The target is the macro domain of replicase polyprotein 1ab from avian infectious bronchitis virus, a coronavirus of chickens. The site pairs a helix rich in charged side chains with a neighbouring, largely hydrophobic strand and loop.

Target sequence: VKPATCEKPKFLEYKTCVGDLAVVIAKALDEFKEFCIVNAANEHMSHGGGVAKAIADFCGPDFVEYCADYVKKHGPQQKLVTPSFVKGIQCVNNVVGPRHGDSNLREKLVAAYKSVLVGGVVNYVVPVLSSGIFGVDFKISIDAMREAFKGCAIRVLLFSLSQEHIDYFDATCKQKT

Starting binder, a nanobody: QLQLVETGGGLVKPGGSLRLSCVVSGFDLRFRDMAWVRQAPGKELEWVSDIEVFRGNTYYADSVKGRFTISTDNAKNTLYLQMSSLKPEDTAVYYCARVRYYNDARHFYWGQGTQVTVSS

Backbone model:
Amino acid sequence: VKPATCEKPKFLEYKTCVGDLAVVIAKALDEFKEFCIVNAANEHMSHGGGVAKAIADFCGPDFVEYCADYVKKHGPQQKLVTPSFVKGIQCVNNVVGPRHGDSNLREKLVAAYKSVLVGGVVNYVVPVLSSGIFGVDFKISIDAMREAFKGCAIRVLLFSLSQEHIDYFDATCKQKT
Amino acid sequence: QLQLVETGGGLVKPGGSLRLSCVVSGFDLRFRDMAWVRQAPGKELEWVSDIEVFRGNTYYADSVKGRFTISTDNAKNTLYLQMSSLKPEDTAVYYCARVRYYNDARHFYWGQGTQVTVSS
């Protein structure tokens, strides 16, 4: 059987990382060799704060230009798969989650997490969608992620700046595994 | 340096076919929005076709739909325009271009061009 970096996993696999984006990407490159990173974006792909700003700063001006050009051409987007312009990062999956006060938060988050899957990609670096500036309870988001990826043969590195988010994930994951 | 070099133009009879090529250097075309534009004698630039290479989406002007096909060979960093059922109205200098979208407009960065002449 080939190494994990070359093969689709048999089952859904989770790993976690608490840290800034540079730490997260270094861990992902070491563990996966290549992956898609999920970006907690807004519909204008402006990447002005939170995880989106961190990703935009890391990927650089070509990524920012690509997103801006695309939105000018096609208008606002709820989801946009883009290049990263970074070796080892196969793509950026820019996804817009719901905001605090939106109806049906869990259902919208499940749909948002499901939308991140890209054919031919097995390794994903995933934030806690909507838990930052958008103000949605991180527990709802993490529970939605687990529902969305159930039964998928992928590897996920869940990341956050908040140890509390990872502690919640670990507590609920280990009890059910 | 960024370079876009078009080839494959020539004289062809109506109903004929040509394939234009554009070899790109100085950037990776996989991550760009690329286009073919043309300018007929005495006329303004006309957008012909573009491709969002990373996503694989293609777009065509109404005047060429069904007759022209835009494609890439990413390994060769080369953009193509397959032209068939050519008409005298297709006579023009054809430019390969990188496309940007800002200030509410399309902006083209193009090469030297290649002449296509469709004449009986």
């Amino acid at each position: 059987v080939k190494p994990a970096t070359c093969e689709k996993p048999k089952f859904l696999e989770y790993k976690t990382c608490v840290g800034d984006l540079a730490v997260v990407i270094a861990k992902a490159l070491d563990e996966f060799k290549e992956f898609c990173i999920v970006n907690a974006a807004n519909e204008h792909m402006s990447h002005g704060g939170g995880v989106a700003k961190a990703i935009a700063d890391f990927c650089g001006p070509d990524f920012v230009e690509y997103c801006a050009d695309y939105v000018k051409k096609h208008g606002p987007q709820q989801k946009l798969v883009t290049p990263s312009f970074v070796k080892g990062i196969q793509c950026v999956n820019n996804v817009v989650g719901p905001r605090h006060g939106d109806s049906n938060l869990r259902e919208k988050l499940v749909a948002a997490y499901k939308s991140v899957l890209v054919g031919g990609v097995v390794n994903y670096v995933v934030p806690v969608l909507s838990s930052g500036i958008f103000g949605v309870d991180f527990k709802i988001s993490i529970d939605a992620m687990r529902e969305a990826f159930k039964g998928c043969a992928i590897r996920v590195l869940l990341f956050s700046l908040s140890q509390e988010h990872i502690d919640y994930f670990d507590a609920t994951c280990k009890q059910k595994t | 340096q960024l370079q876009l070099v078009e080839t494959g133009g020539g004289l062809v009879k109506p109903g004929g076919s040509l394939r234009l090529s554009c070899v790109v250097s100085g950037f990776d075309l996989r991550f760009r929005d690329m286009a073919w534009v043309r300018q007929a004698p005495g006329k303004e630039l006309e957008w012909v076709s573009d491709i969002e290479v990373f996503r694989g989406n293609t777009y065509y002007a109404d005047s060429v739909k069904g007759r022209f096909t835009i494609s890439t060979d990413n390994a060769k960093n080369t953009l193509y325009l397959q032209m068939s059922s050519l008409k005298p109205e297709d006579t023009a200098v054809y430019y390969c271009a990188r496309v940007r979208y800002y200030n509410d407009a399309r902006h083209f960065y193009w090469g030297q061009g290649t002449q296509v002449t469709v004449s009986s």

Nothing was tested in the laboratory: all structures and effects on binding are a model's predictions. Residues are numbered sequentially along each chain, not by an antibody scheme.

At the start, the binder's Asp33, Asp50 and Glu52 surrounded target Lys73, while its Arg32, Arg98 and Arg100 met acidic residues on the same helix. Binder Phe31 and Phe54 covered the hydrophobic patch around target Pro83.

## Step 1: E52R

The edit E52R in CDR2 was predicted to destabilize the complex severely. Binder Glu52 had formed a salt bridge with target Lys73 and a hydrogen bond with target His74. With arginine there, the binder could not be placed reliably. Reversing the charge probably turned attraction to the lysine into repulsion, and the edit was dropped.

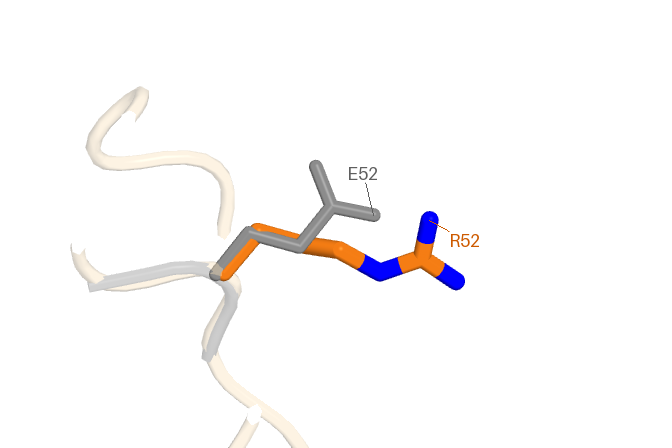
E52R, with the old binder laid onto the new pose, the old side chain gray and the new one orange; target residues, blue in other close-ups, are too distant to be drawn. These views use one predicted model apiece and draw its polar contacts as dashes; the text counts only contacts that most of the models share.

## Step 2: R32Y and R55S

Together, R32Y in CDR1 and R55S in CDR2 ranked worse than the starting design and were not kept. Binder Arg32 had paired with target Asp62, while binder Arg55 had lain against target Tyr70 and Leu80 and hydrogen-bonded to the backbone of Val81. No dependable pose emerged. Tyrosine lacks arginine's charge and serine also lacks its reach, so either edit could have been responsible.

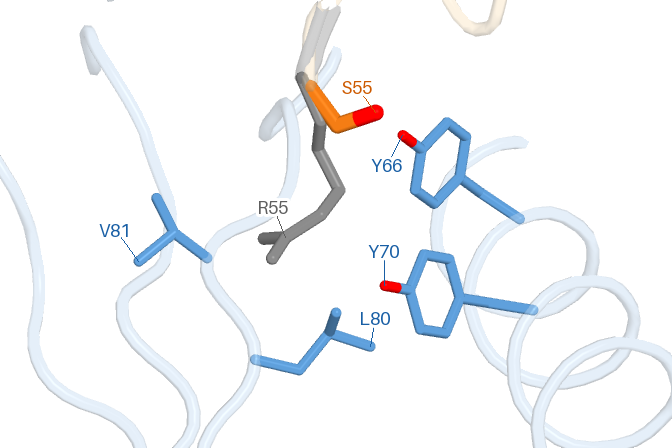
R55S, with target Tyr66, Tyr70, Leu80 and Val81.

## Step 3: F31I

F31I in CDR1 was predicted to impair binding greatly. The binder's Phe31 had rested on target Pro83 and Phe85, whereas the variant had no convincing placement. Isoleucine is also hydrophobic, but it branches next to the backbone, a shape that may fit this spot poorly. The starting design stayed in place.

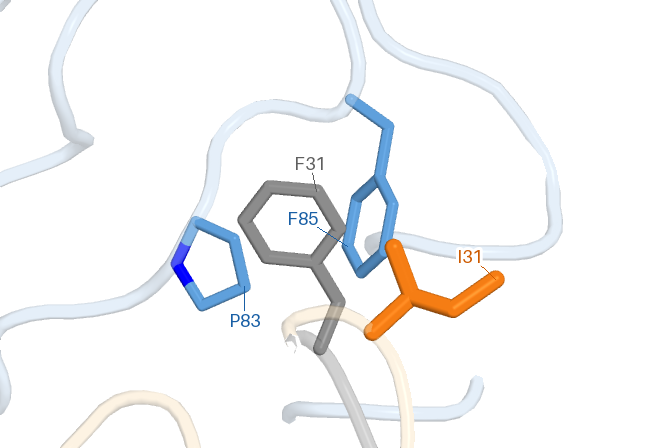
F31I, with target Pro83 and Phe85.

## Step 4: F54I and R100Y

Combining F54I in CDR2 with R100Y in CDR3 was predicted to be very harmful. Binder Phe54 had covered target Val81, Thr82 and Pro83, and binder Arg100 had formed salt bridges with target Glu65 and Asp69. The new pose was uncertain, perhaps because the hydrophobic and charged halves of the interface were disturbed at once. Both edits were discarded.

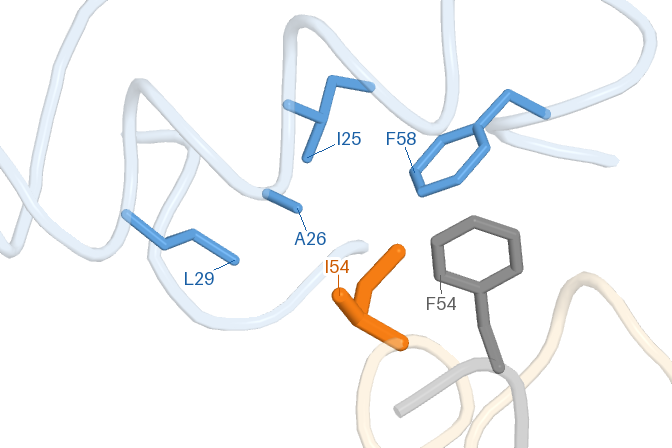
F54I, with the old binder laid onto the new pose and target Ile25, Ala26, Leu29 and Phe58 drawn.

## Step 5: F31L and R55L

F31L with R55L was predicted to improve binding, making this the best design so far. Binder Leu31 kept the contacts with target Pro83 and Phe85; unlike isoleucine, leucine branches farther from the backbone. Binder Leu55 gave up arginine's hydrogen bond and its contact with target Leu80, and sat against target Tyr70 and Val81, a surface that may suit a nonpolar side chain.

Elsewhere, binder Arg32 gained a salt bridge to target Glu65, and binder Arg30 came near the like-charged target Lys2. Neither edit can be credited alone, and both were carried forward.

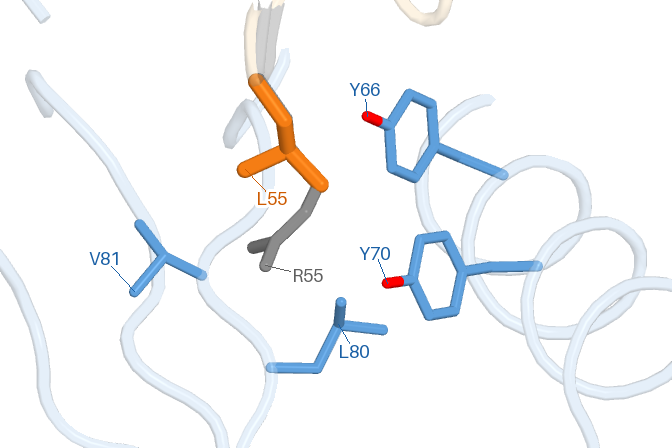
R55L, with target Tyr66, Tyr70, Leu80 and Val81.

## Step 6: F54I and Y59E

The CDR2 pair F54I and Y59E ranked far worse than the best design so far and was set aside. Binder Phe54 had touched target Val1, Val81, Thr82, Pro83 and Cys91, while binder Tyr59 had leaned on target Lys73 and His74. The variant found no well-defined pose. A glutamate near a lysine might look attractive, but any such benefit was apparently outweighed in a design missing both aromatic rings.

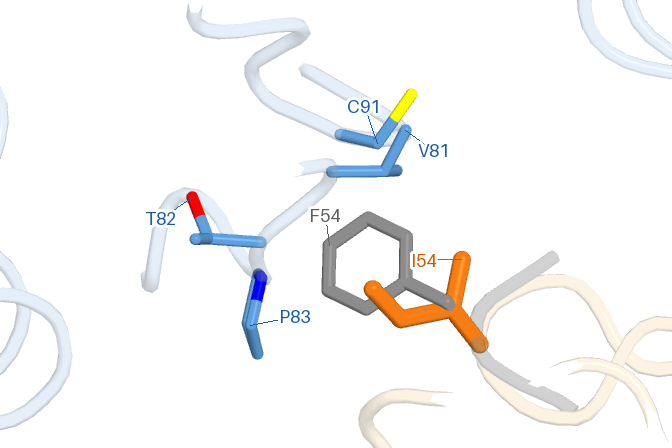
F54I, with the old binder laid onto the new pose and target Val81, Thr82, Pro83 and Cys91 drawn.

## Step 7: Y59Q and R98N

Y59Q in CDR2 and R98N in CDR3 were predicted to destabilize the complex greatly. They removed the binder ring lying against target Lys73 and His74 and the positive charge paired with target Glu65. The resulting pose was too uncertain to show what the new amides did, and either loss may have mattered. Neither edit was kept.

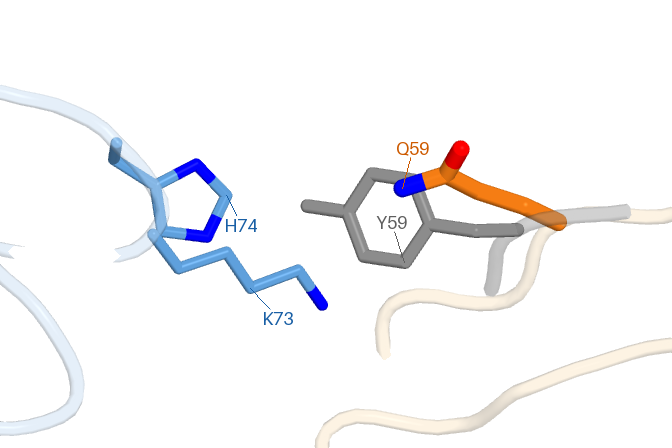
Y59Q, with target Lys73 and His74.

## Step 8: D33Q and Y101W

With D33Q in CDR1 and Y101W in CDR3, the design ranked far worse and was dropped. Binder Asp33 had formed a salt bridge with target Lys73, but Gln33 only grazed the helix. Binder Trp101 retained tyrosine's contacts with target Asp69, Lys72 and Lys73 and added a backbone hydrogen bond to Asp69. Among other shifts, binder Tyr59 lost contact with target His74. The missing salt bridge is a plausible cause, although D33Q was not tried alone.

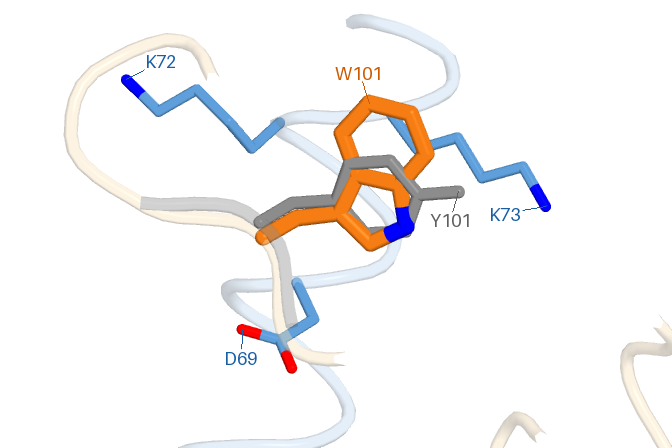
Y101W, with target Asp69, Lys72 and Lys73.

## Step 9: R100I and A105Q

The CDR3 edits R100I and A105Q were predicted to impair binding severely. Binder Arg100 had both lain against and formed salt bridges with target Glu65 and Asp69, whereas binder Ala105 had no lasting contact. The variant could not be positioned with confidence. Offering a hydrophobic side chain to acidic partners seems the likelier problem, and the pair was rejected.

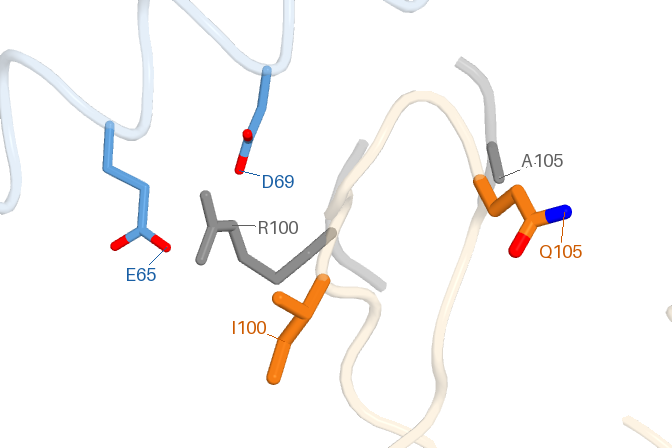
R100I and A105Q, with target Glu65 and Asp69.

## Step 10: A105G

On its own, A105G was predicted to stabilize the complex, and it joined Leu31 and Leu55 in the best design so far. Neither alanine nor glycine touched the target consistently. Binder Tyr101 gained a backbone hydrogen bond to target Asp69, binder Arg30 was no longer near target Lys2, and binder Arg32 lost its bridge to target Glu65. Glycine may have let CDR3 settle differently, but no direct contact explains the gain.

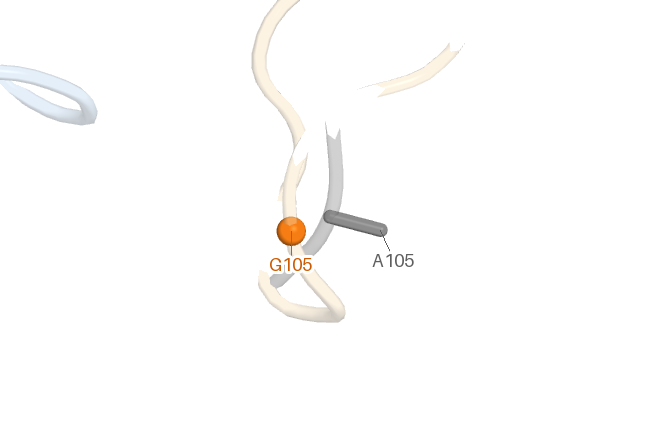
A105G, with no target residue near enough to be drawn.

## Step 11: L31F and L55A

L31F together with L55A was predicted to be helpful, and both entered the best design so far. The restored binder Phe31 contacted target Pro83 and Phe85, as leucine had. Binder Leu55 had rested on target Tyr70, while Ala55 merely brushed target Tyr66 and Tyr70. An aromatic ring may match the proline and phenylalanine better, but the contacts do not show why the pair won or which edit mattered.

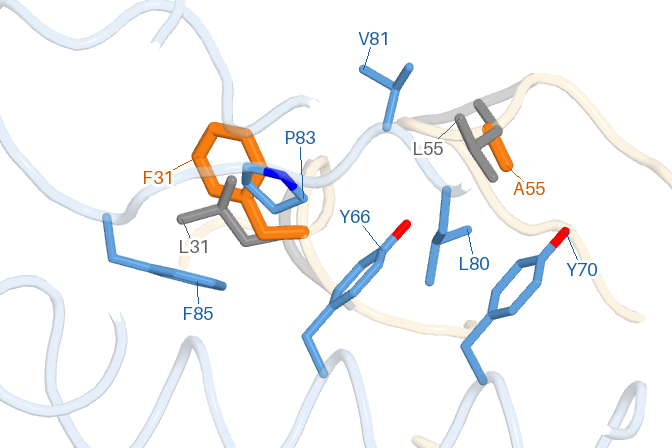
L31F and L55A, with target Tyr66, Tyr70, Leu80, Val81, Pro83 and Phe85.

## Step 12: A55D and R100V

A55D plus R100V was predicted to be very harmful, and neither was retained. Valine could not replace binder Arg100's salt bridges to target Glu65 and Asp69. Aspartate introduced a charge where binder Ala55 had lightly touched the target's tyrosines, and shielding a charge from water is usually costly. With no trustworthy pose, both remain possible explanations.

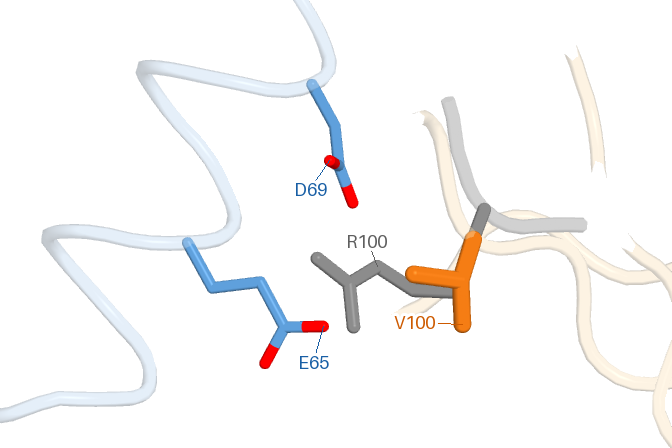
R100V, with target Glu65 and Asp69.

## Step 13: F54M

The single edit F54M ranked far worse and was discarded. Binder Phe54 had spanned target Val81, Thr82 and Pro83, but Met54 reached only Pro83. Binder Ala55 settled against target Tyr70, and binder Tyr101 lost its backbone hydrogen bond to target Asp69. This patch appears to favor a broad, flat ring over a flexible hydrophobic chain, which also fits the results for both pairs containing F54I.

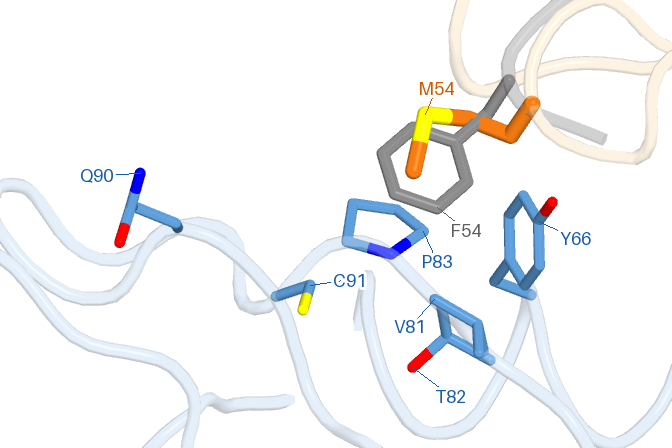
F54M, with target Tyr66, Val81, Thr82, Pro83, Gln90 and Cys91.

## Step 14: R32L

R32L was predicted to be harmless, ranking about the same, so the best design so far stayed unchanged. Binder Arg32's salt bridge to target Asp62 disappeared, and Leu32 found no steady partner. Binder Phe54 gained contact with target Cys91, while binder Glu52 and Tyr101 lost some of their contacts with the helix. The bridge therefore seems dispensable, perhaps because water competes well for such charges.

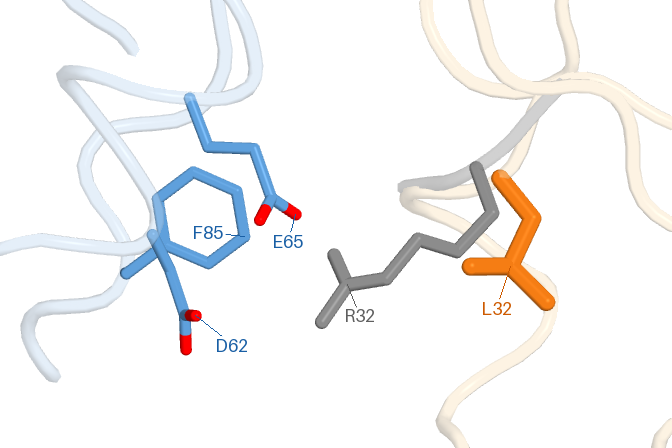
R32L, with target Asp62, Glu65 and Phe85.

## Step 15: F31K and A55L

F31K with A55L ranked about level with the best design so far and was not adopted. Binder Lys31 still lay against target Pro83 and Phe85, presumably through its unbranched hydrocarbon stem. Binder Leu55 made fuller contact than alanine, reaching target Tyr70 and Val81, and the shifts elsewhere matched those of step 14. The edits may each have been neutral or may have offset one another.

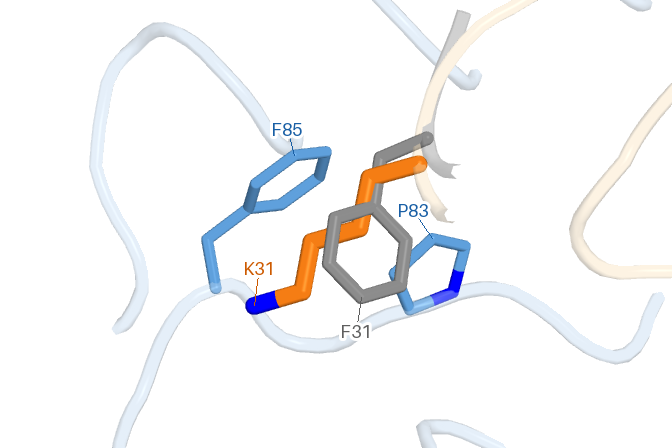
F31K, with target Pro83 and Phe85.

## The best design and its lessons

The overall best design came from step 11: QLQLVETGGGLVKPGGSLRLSCVVSGFDLRFRDMAWVRQAPGKELEWVSDIEVFAGNTYYADSVKGRFTISTDNAKNTLYLQMSSLKPEDTAVYYCARVRYYNDGRHFYWGQGTQVTVSS

It differed from the start only by R55A and A105G, yet ranked far better. Its interface was predicted with moderate confidence.

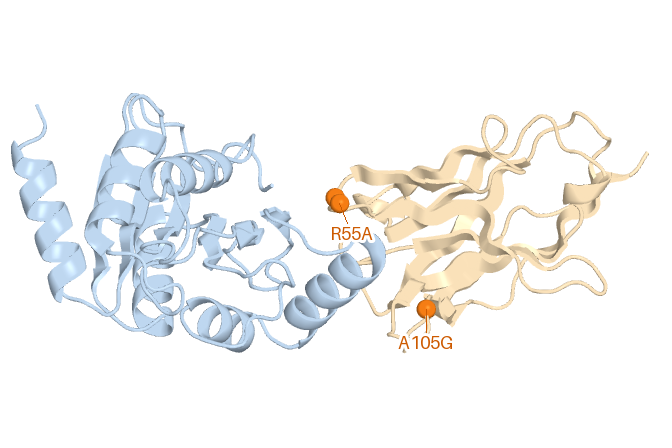
The whole final complex, with the target pale blue, the binder pale orange and the changes R55A and A105G as orange spheres.

Along the target's helix, the predictions favor complementary charges: binder Asp33, Asp50 and Glu52 around target Lys73, and binder Arg98 and Arg100 facing the acidic patch of target Glu65 and Asp69. Binder Tyr59 and Tyr101 add aromatic packing alongside. Of these positions, only 52 was edited alone, so the case for the others rests on contacts and paired edits.

On the target's hydrophobic patch, the predictions favor phenylalanine at binder position 54, and at position 31 a side chain that can lie along target Pro83 and Phe85. Phenylalanine did so, as did leucine and lysine when accompanied by binder Leu55. The better designs had alanine or leucine at binder position 55, and glycine at 105 was predicted to help without steadily touching the target.

The changes to avoid in the binder, according to the predictions, are a positive charge at 52, the β-branched isoleucine at 31, loss of the ring at 54 and, less certainly, removal of Asp33, Tyr59, Arg98 or Arg100.